User: The site mixes hydrophobic side chains, acidic helix residues and polar loops, so a binder has to cover greasy surface while satisfying the polar groups around it. The target is a DUF6894 family protein from Phyllobacteriaceae, and the binder is a nanobody.

Target: MPRYFFHIDNGSQAPDPEGTEMSGVDEARAEAISLAGAVLRELDGAFWHQGSPWTMHVTDERNRLLFSLHFGAEVPTGEVTYRPRGGKDD

Starting nanobody: QVQLQESGGGLEQPGGSLRLSCATSGVTSNILMVGWYRQAPGKQRELVATFLGGSSTYYADFVEGRFTISRDNAKNTVYLQMNGLRPEDTAVYYCHALKLIPGKGGVADYWGQGTQVTVSS

The two are predicted to dock like this:
């Protein structure tokens, strides 16, 4: 079975040296989402104090980058009113 | 396997200083957090300071600039320098690591045995 590696980068690197065997890239994508959810839950309030967005880079056993997930937060520097698209008579 | 062992706790006067050490093993792969929690009698365990991933750091608000987390990767040791100690800092201090568990879709917490810090009133 192919082996996939789930590396975390949030301003510093947390590599995955062991990897995990999976049936293919579709399963690796599902695992990446599940891992991301668990990380966000555990970071909780610490998420707001990170120096940069955190990223998950998923590679194969030849270290080819297959896809990346990115998570971040942006806080407006001034007053910004949220106006949903698709409202009447925008 | 992640293993964590604290040392450096003790009795100190208000305004004094202590340096806690955490000897680590297995804290190099898939590690999202490595740092310090504390628990005072009758209170919930609370985060004090931690590395996030590599070199990014987080401090709880109650630290108020008095504590500094650091590490020496050559010695596999994480430190908490505690200055300006107050009686309310009295607690058991735990070394903590959070590890990503690929293939399980989750994370795991690892804890040391704890080291007592007592600040006299």
């Amino acid at each position: 079975m192919p082996r996939y590696f789930f590396h975390i980068d949030n301003g510093s690197q947390a590599p995955d040296p062991e990897g995990t065997e999976m049936s293919g890239v579709d399963e690796a994508r599902a695992e990446a989402i599940s891992l991301a959810g668990a990380v966000l839950r555990e970071l909780d309030g610490a998420f707001w104090h990170q120096g940069s967005p955190w990223t998950m880079h998923v590679t194969d056993e030849r270290n080819r980058l297959l896809f990346s997930l990115h998570f971040g937060a942006e806080v407006p520097t001034g007053e910004v009113t949220y106006r949903p698209r698709g409202g009447k008579d925008d | 396997q992640v293993q964590l062992q604290e040392s450096g706790g003790g009795l100190e006067q208000p305004g004094g200083s202590l340096r806690l050490s955490c000897a680590t093993s297995g804290v190099t792969s898939n590690i999202l957090m490595v740092g310090w929690y504390r628990q005072a009698p009758g209170k919930q365990r609370e985060l004090v300071a931690t590395f996030l991933g590599g070199s990014s750091t987080y401090y709880a608000d109650f630290v108020e600039g008095r504590f500094t987390i650091s590490r020496d990767n050559a010695k596999n040791t994480v430190y908490l320098q505690m200055n300006g100690l107050r009686p309310e800092d009295t607690a058991v201090y735990y070394c903590h690591a959070l590890k990503l568990i690929p293939g399980k879709g989750g994370v795991a917490d690892y804890w040391g045995q704890g080291t007592q810090v007592t600040v006299s009133s």

How does it sit?

Advisor: With each chain numbered sequentially, CDR1 meets target I8, P15 to P17, and V39. CDR2 reaches target N10, S12, A46 and H49, while CDR3 follows the target helix from E31 to E42. All structures, and all verdicts on whether binding rises, falls or holds, are computed rather than measured. Each trial edits the best nanobody so far, the incumbent, and is compared with it.

User: What do L52Q in CDR2 and I101F in CDR3 do?

Advisor: Predicted affinity is about unchanged, so the incumbent stays. Position 52 trades a backbone hydrogen bond to target N10 for one to S12, and the glutamine bonds to and rests against target Q50. Position 101 is peripheral with either residue.

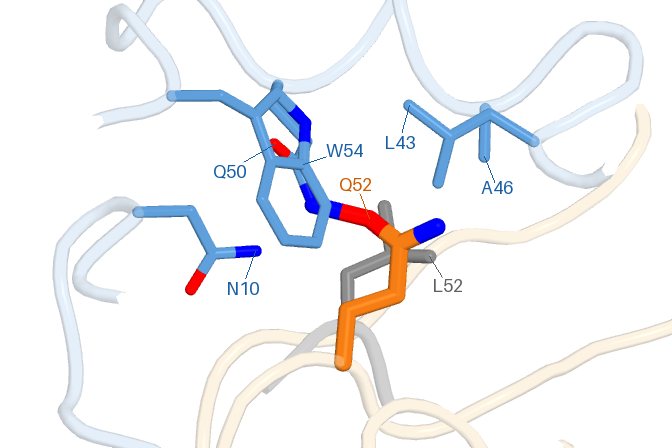
L52Q near target N10, A46 and Q50, with the old side chain gray, the new one orange and target residues blue. In every panel, a dashed line is a polar contact in that particular model; the text follows the consensus of the predictions, so the two can differ.

User: And S56N in CDR2 with G106T in CDR3?

Advisor: Predicted affinity increases greatly, and this becomes the incumbent. Serine 56 only grazes the target, whereas the longer asparagine hydrogen-bonds to the backbone of target N10. Position 106 still just brushes target L35 and A38. Binder G54 also gains a backbone bond to target S12, and binder V107 meets target V39. Better anchoring of CDR2 is plausible, but neither edit is isolated.

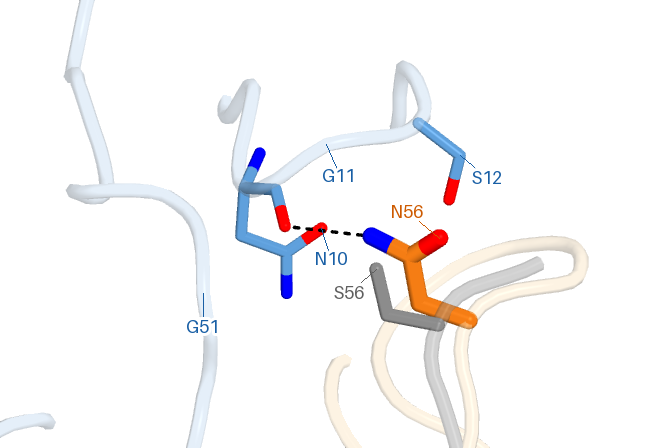
S56N beside target N10, G11, S12 and G51.

User: What about S55D in CDR2 with I101L?

Advisor: The pair is expected to help and is carried forward. The contacts don't explain why: position 55 still skims target S12, position 101 skims target E31 and L35, and binder G54 loses its new bond.

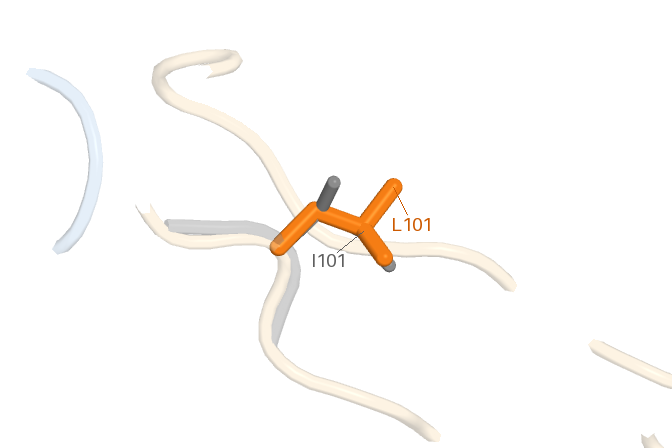
I101L, with no target residue close enough to be drawn.

User: How does G103Q in CDR3 fare?

Advisor: Predicted affinity decreases sharply. The glycine backbone hydrogen-bonds to target E31. Glutamine lies against target T20 instead, and neighboring binder K104 loses its own backbone bond to E31. Glycine can adopt backbone angles that other residues resist, which this turn may need.

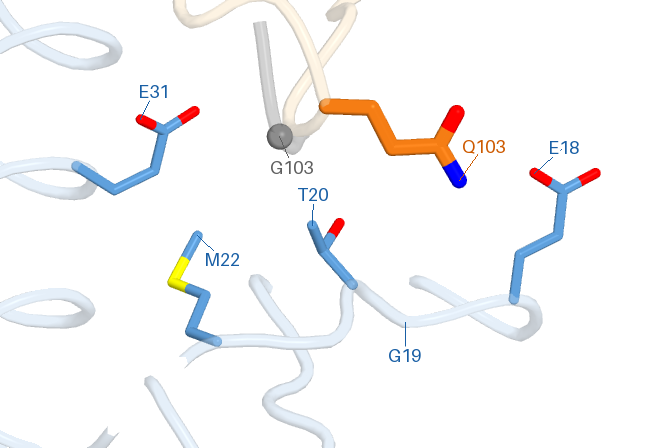
G103Q among target T20, M22 and E31.

User: And T28I in CDR1 with T106S?

Advisor: Together they are expected to hurt. Position 28 has no lasting target contact either way, and 106 stays marginal. Binder S29 gains a bond to target E18, but binder Y58 and V107 leave target G45 and V39, respectively. Any cause appears indirect.

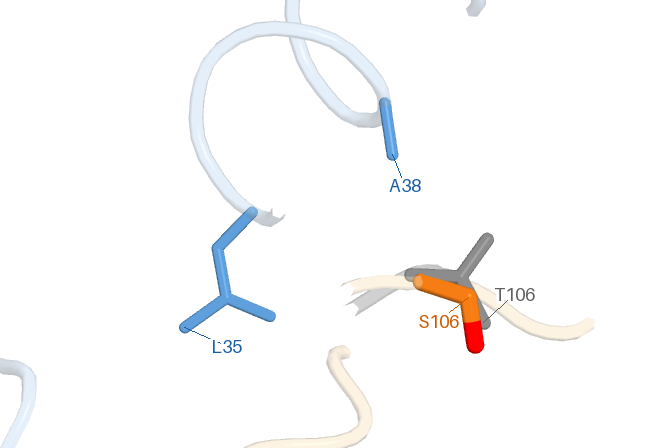
T106S beside target L35 and A38.

User: What happens with S29G in CDR1 and G103D?

Advisor: A large decrease in affinity is predicted. Removing the serine side chain loosens contact with target P17. Binder positions 103 and 104 again lose their backbone bonds to target E31, and aspartate brings a like charge toward that glutamate. This resembles G103Q, though S29G may contribute.

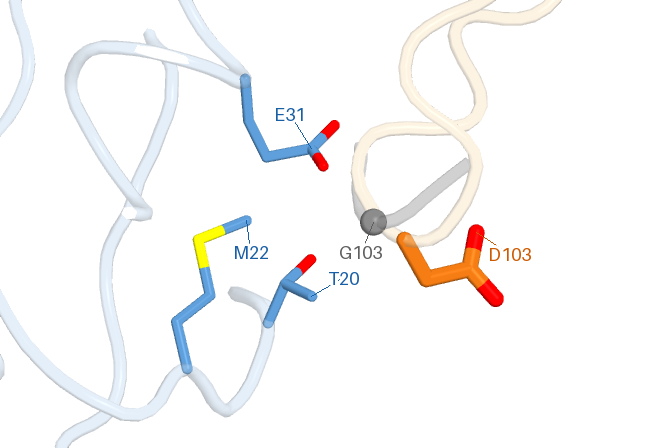
G103D near target T20, M22 and E31.

User: What about N30I in CDR1 and Y58I in CDR2?

Advisor: Predicted affinity decreases. Isoleucine 30 settles against target D16, which asparagine only brushes, but offers that acid no hydrogen bond. The tyrosine ring covers target G45, A46 and H49, whereas isoleucine 58 reaches only Q50. Either change could be responsible.

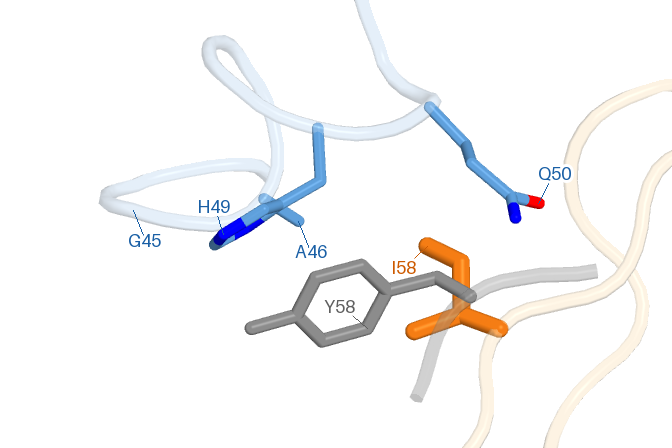
Y58I with target G45, A46, H49 and Q50.

User: And L52F with D55S?

Advisor: Predicted affinity holds about level, leaving the incumbent in place. Phenylalanine keeps the backbone bond to target N10 and exchanges leucine's contact with target A46 for N10, V39, L43 and W54. Serine 55 adds a backbone bond to target S12, while binder Y58 shifts off target G45 and H49 toward L43 and Q50. Gains and losses may cancel.

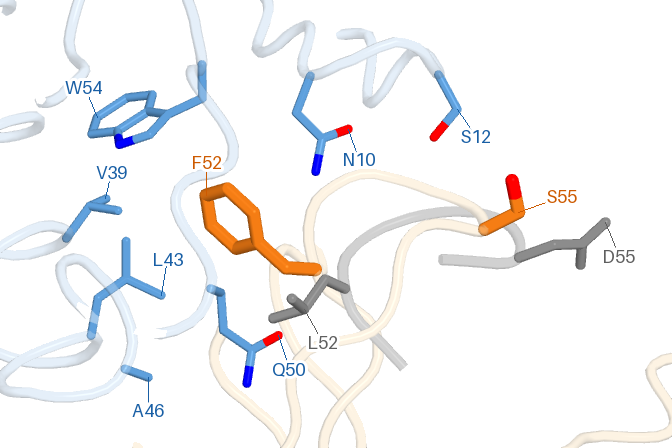
L52F and D55S with target N10, S12, V39, L43 and W54.

User: What does G103R do?

Advisor: It is expected to hurt badly. Despite a charge complementary to target E31, arginine rests on target T20, and the backbone bonds from binder 103 and 104 to E31 disappear. Neutral, acidic and basic replacements share this loss, suggesting that backbone shape matters more than charge.

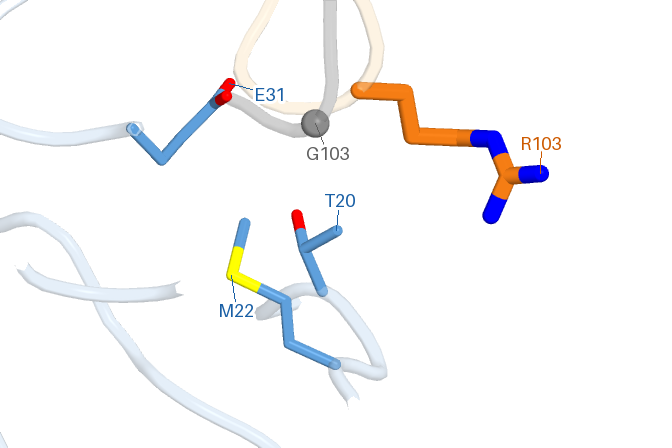
G103R near target T20, M22 and E31.

User: And L32V in CDR1?

Advisor: Little change in affinity is predicted, and it is not adopted. Leucine touches target I8 and V39, while the shorter valine keeps only I8. Binder S29 picks up a bond to target E18, which may compensate.

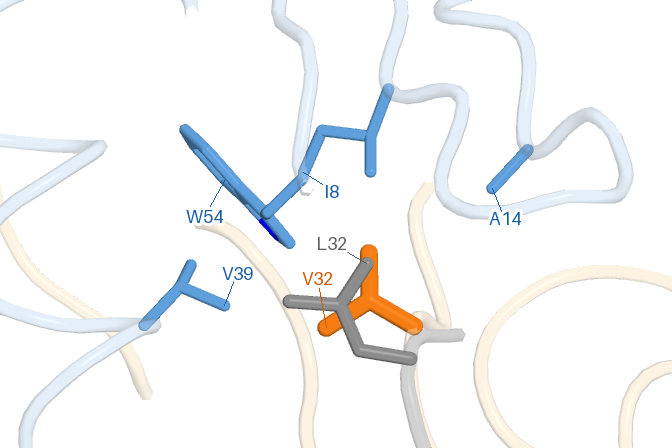
L32V among target I8, A14, V39 and W54.

User: How about L52I with N56Y?

Advisor: This combination lowers predicted affinity. Isoleucine moves from target A46 to L43, and tyrosine bonds to the backbone of target H49 and leans on Q50. Both positions give up their hydrogen bonds to target N10, which may cost more than the new contacts return.

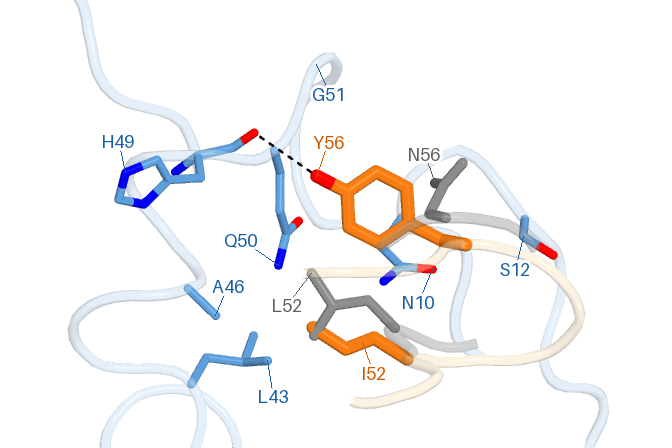
L52I and N56Y with target N10, L43, H49 and Q50.

User: And L98W in CDR3?

Advisor: The edit is expected to hurt. Tryptophan keeps leucine's contact with target E42 and adds V39, but binder L32 loses V39 and binder N56 loses its bond to target N10. The bulky ring probably displaces its neighbors.

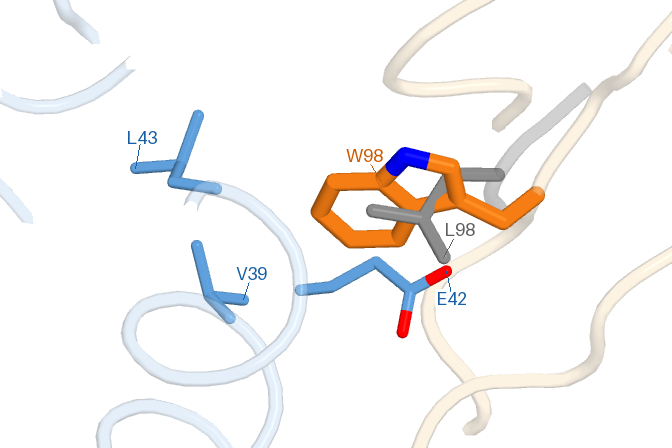
L98W against target V39, E42 and L43.

User: What about L52P with L98V?

Advisor: Predicted affinity stays roughly the same, so neither is kept. Valine still lies against target E42, and proline touches target A46 and Q50. Binder 52 and 56 both lose their bonds to target N10, so those bonds are evidently not indispensable. New packing against Q50 from both may compensate.

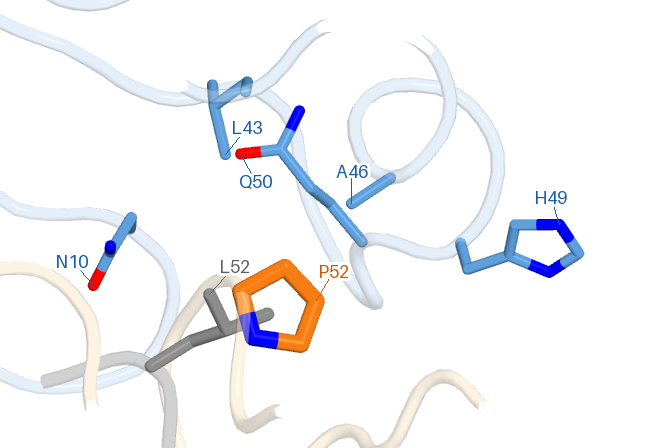
L52P near target N10, A46 and Q50.

User: And D55N with L101F?

Advisor: Predicted affinity drops steeply. Asparagine gains a backbone bond to target S12, phenylalanine remains peripheral, and binder L32 loses target I8. With CDR3 also gaining contacts, this hardly explains so large a fall. The pair does replace both residues adopted in the S55D, I101L trial.

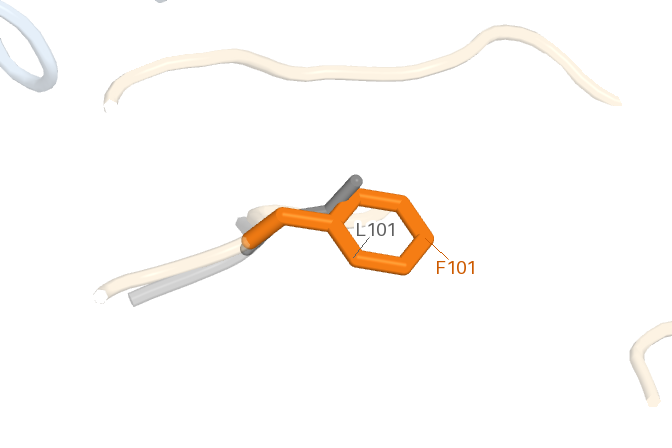
L101F, with no target residue near enough to be shown.

User: What does L52S do alone?

Advisor: It is predicted to be roughly neutral, and the incumbent stands. Serine gives up packing on target A46 but still hydrogen-bonds to target N10. Leucine's hydrophobic contact apparently adds little.

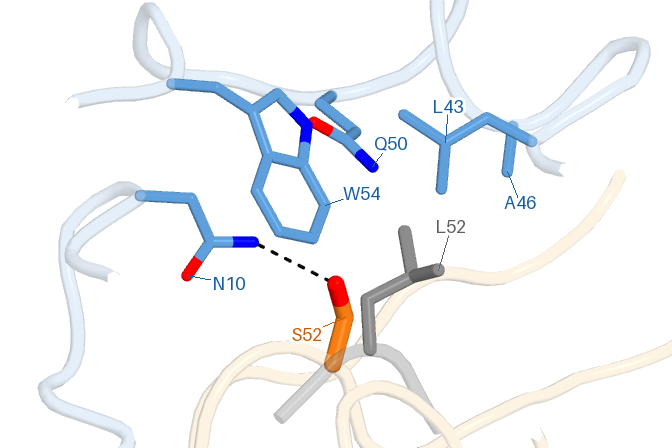
L52S near target N10, L43 and A46.

User: And S29F with G105A in CDR3?

Advisor: They are expected to hurt greatly. Position 29 still rests on target P17, and 105 keeps its backbone bond to target E31, so the contacts give no explanation. A methyl group could strain the glycine-rich turn, but the phenylalanine could equally be responsible.

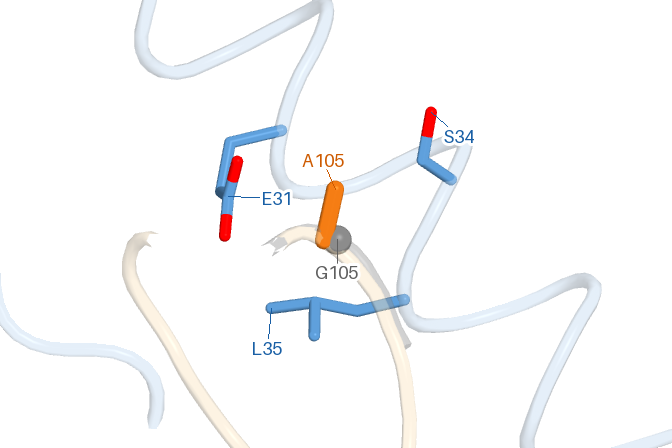
G105A beside target E31, S34 and L35.

User: What about L52W?

Advisor: Predicted affinity increases, making this the incumbent. Tryptophan keeps the backbone bond to target N10 and, in place of A46, packs against target N10, V39, L43, G51 and W54. It also hydrogen-bonds to the backbone of target Q50, and binder N56 engages N10 more fully. Phenylalanine reaches much the same hydrophobic patch but has no ring NH, so combining broad packing with a hydrogen bond may be what sets tryptophan apart.

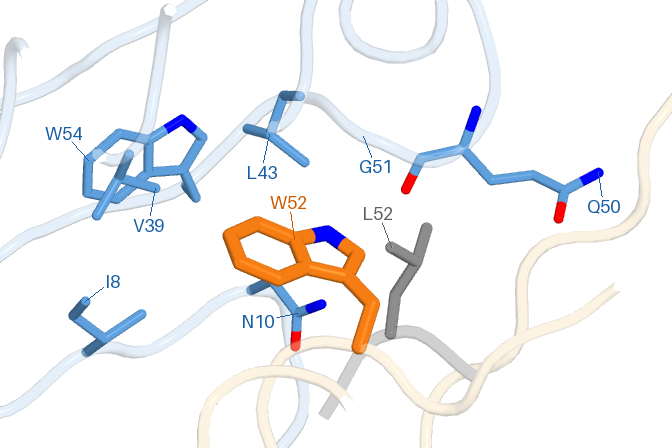
L52W among target N10, V39, L43, Q50, G51 and W54.

User: Which design is best overall?

Advisor: That last one, carrying L52W, S55D, S56N, I101L and G106T. Its predicted affinity is far above that of the start, and its modelled interface is confident.

Final nanobody: QVQLQESGGGLEQPGGSLRLSCATSGVTSNILMVGWYRQAPGKQRELVATFWGGDNTYYADFVEGRFTISRDNAKNTVYLQMNGLRPEDTAVYYCHALKLLPGKGTVADYWGQGTQVTVSS

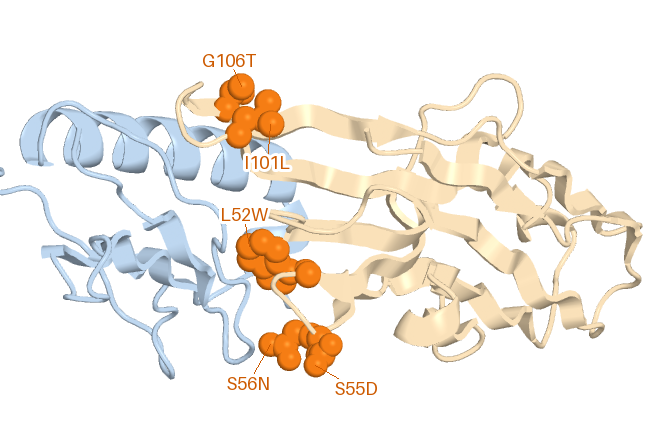
The whole final complex, with the target pale blue, the binder pale orange and side chains that differ from the start as orange spheres.

User: So what does this target want from a binder?

Advisor: In CDR2, the predictions favor tryptophan at 52, covering target V39, L43 and W54 while bonding to the Q50 backbone. They also favor asparagine at 56 beside target N10 and tyrosine at 58 over target A46 and H49, though these were only tested in paired edits.

In CDR3, they favor glycine at 103, with the backbone of 103 to 105 bonding to target E31. Binder L98, L100, P102 and V107 supply packing against target E42, L35, F6 and A38, respectively. In CDR1, leucine or valine at 32 covers target I8, and the polar S29 and N30 meet target E18 and D16. Binder D55, L101 and T106 are worth keeping, although their individual roles are unresolved.

The predictions argue against replacing glycine 103 or putting tryptophan at 98, and advise caution with glycine 105. Extra contacts alone do not ensure higher predicted affinity, especially when they displace existing ones.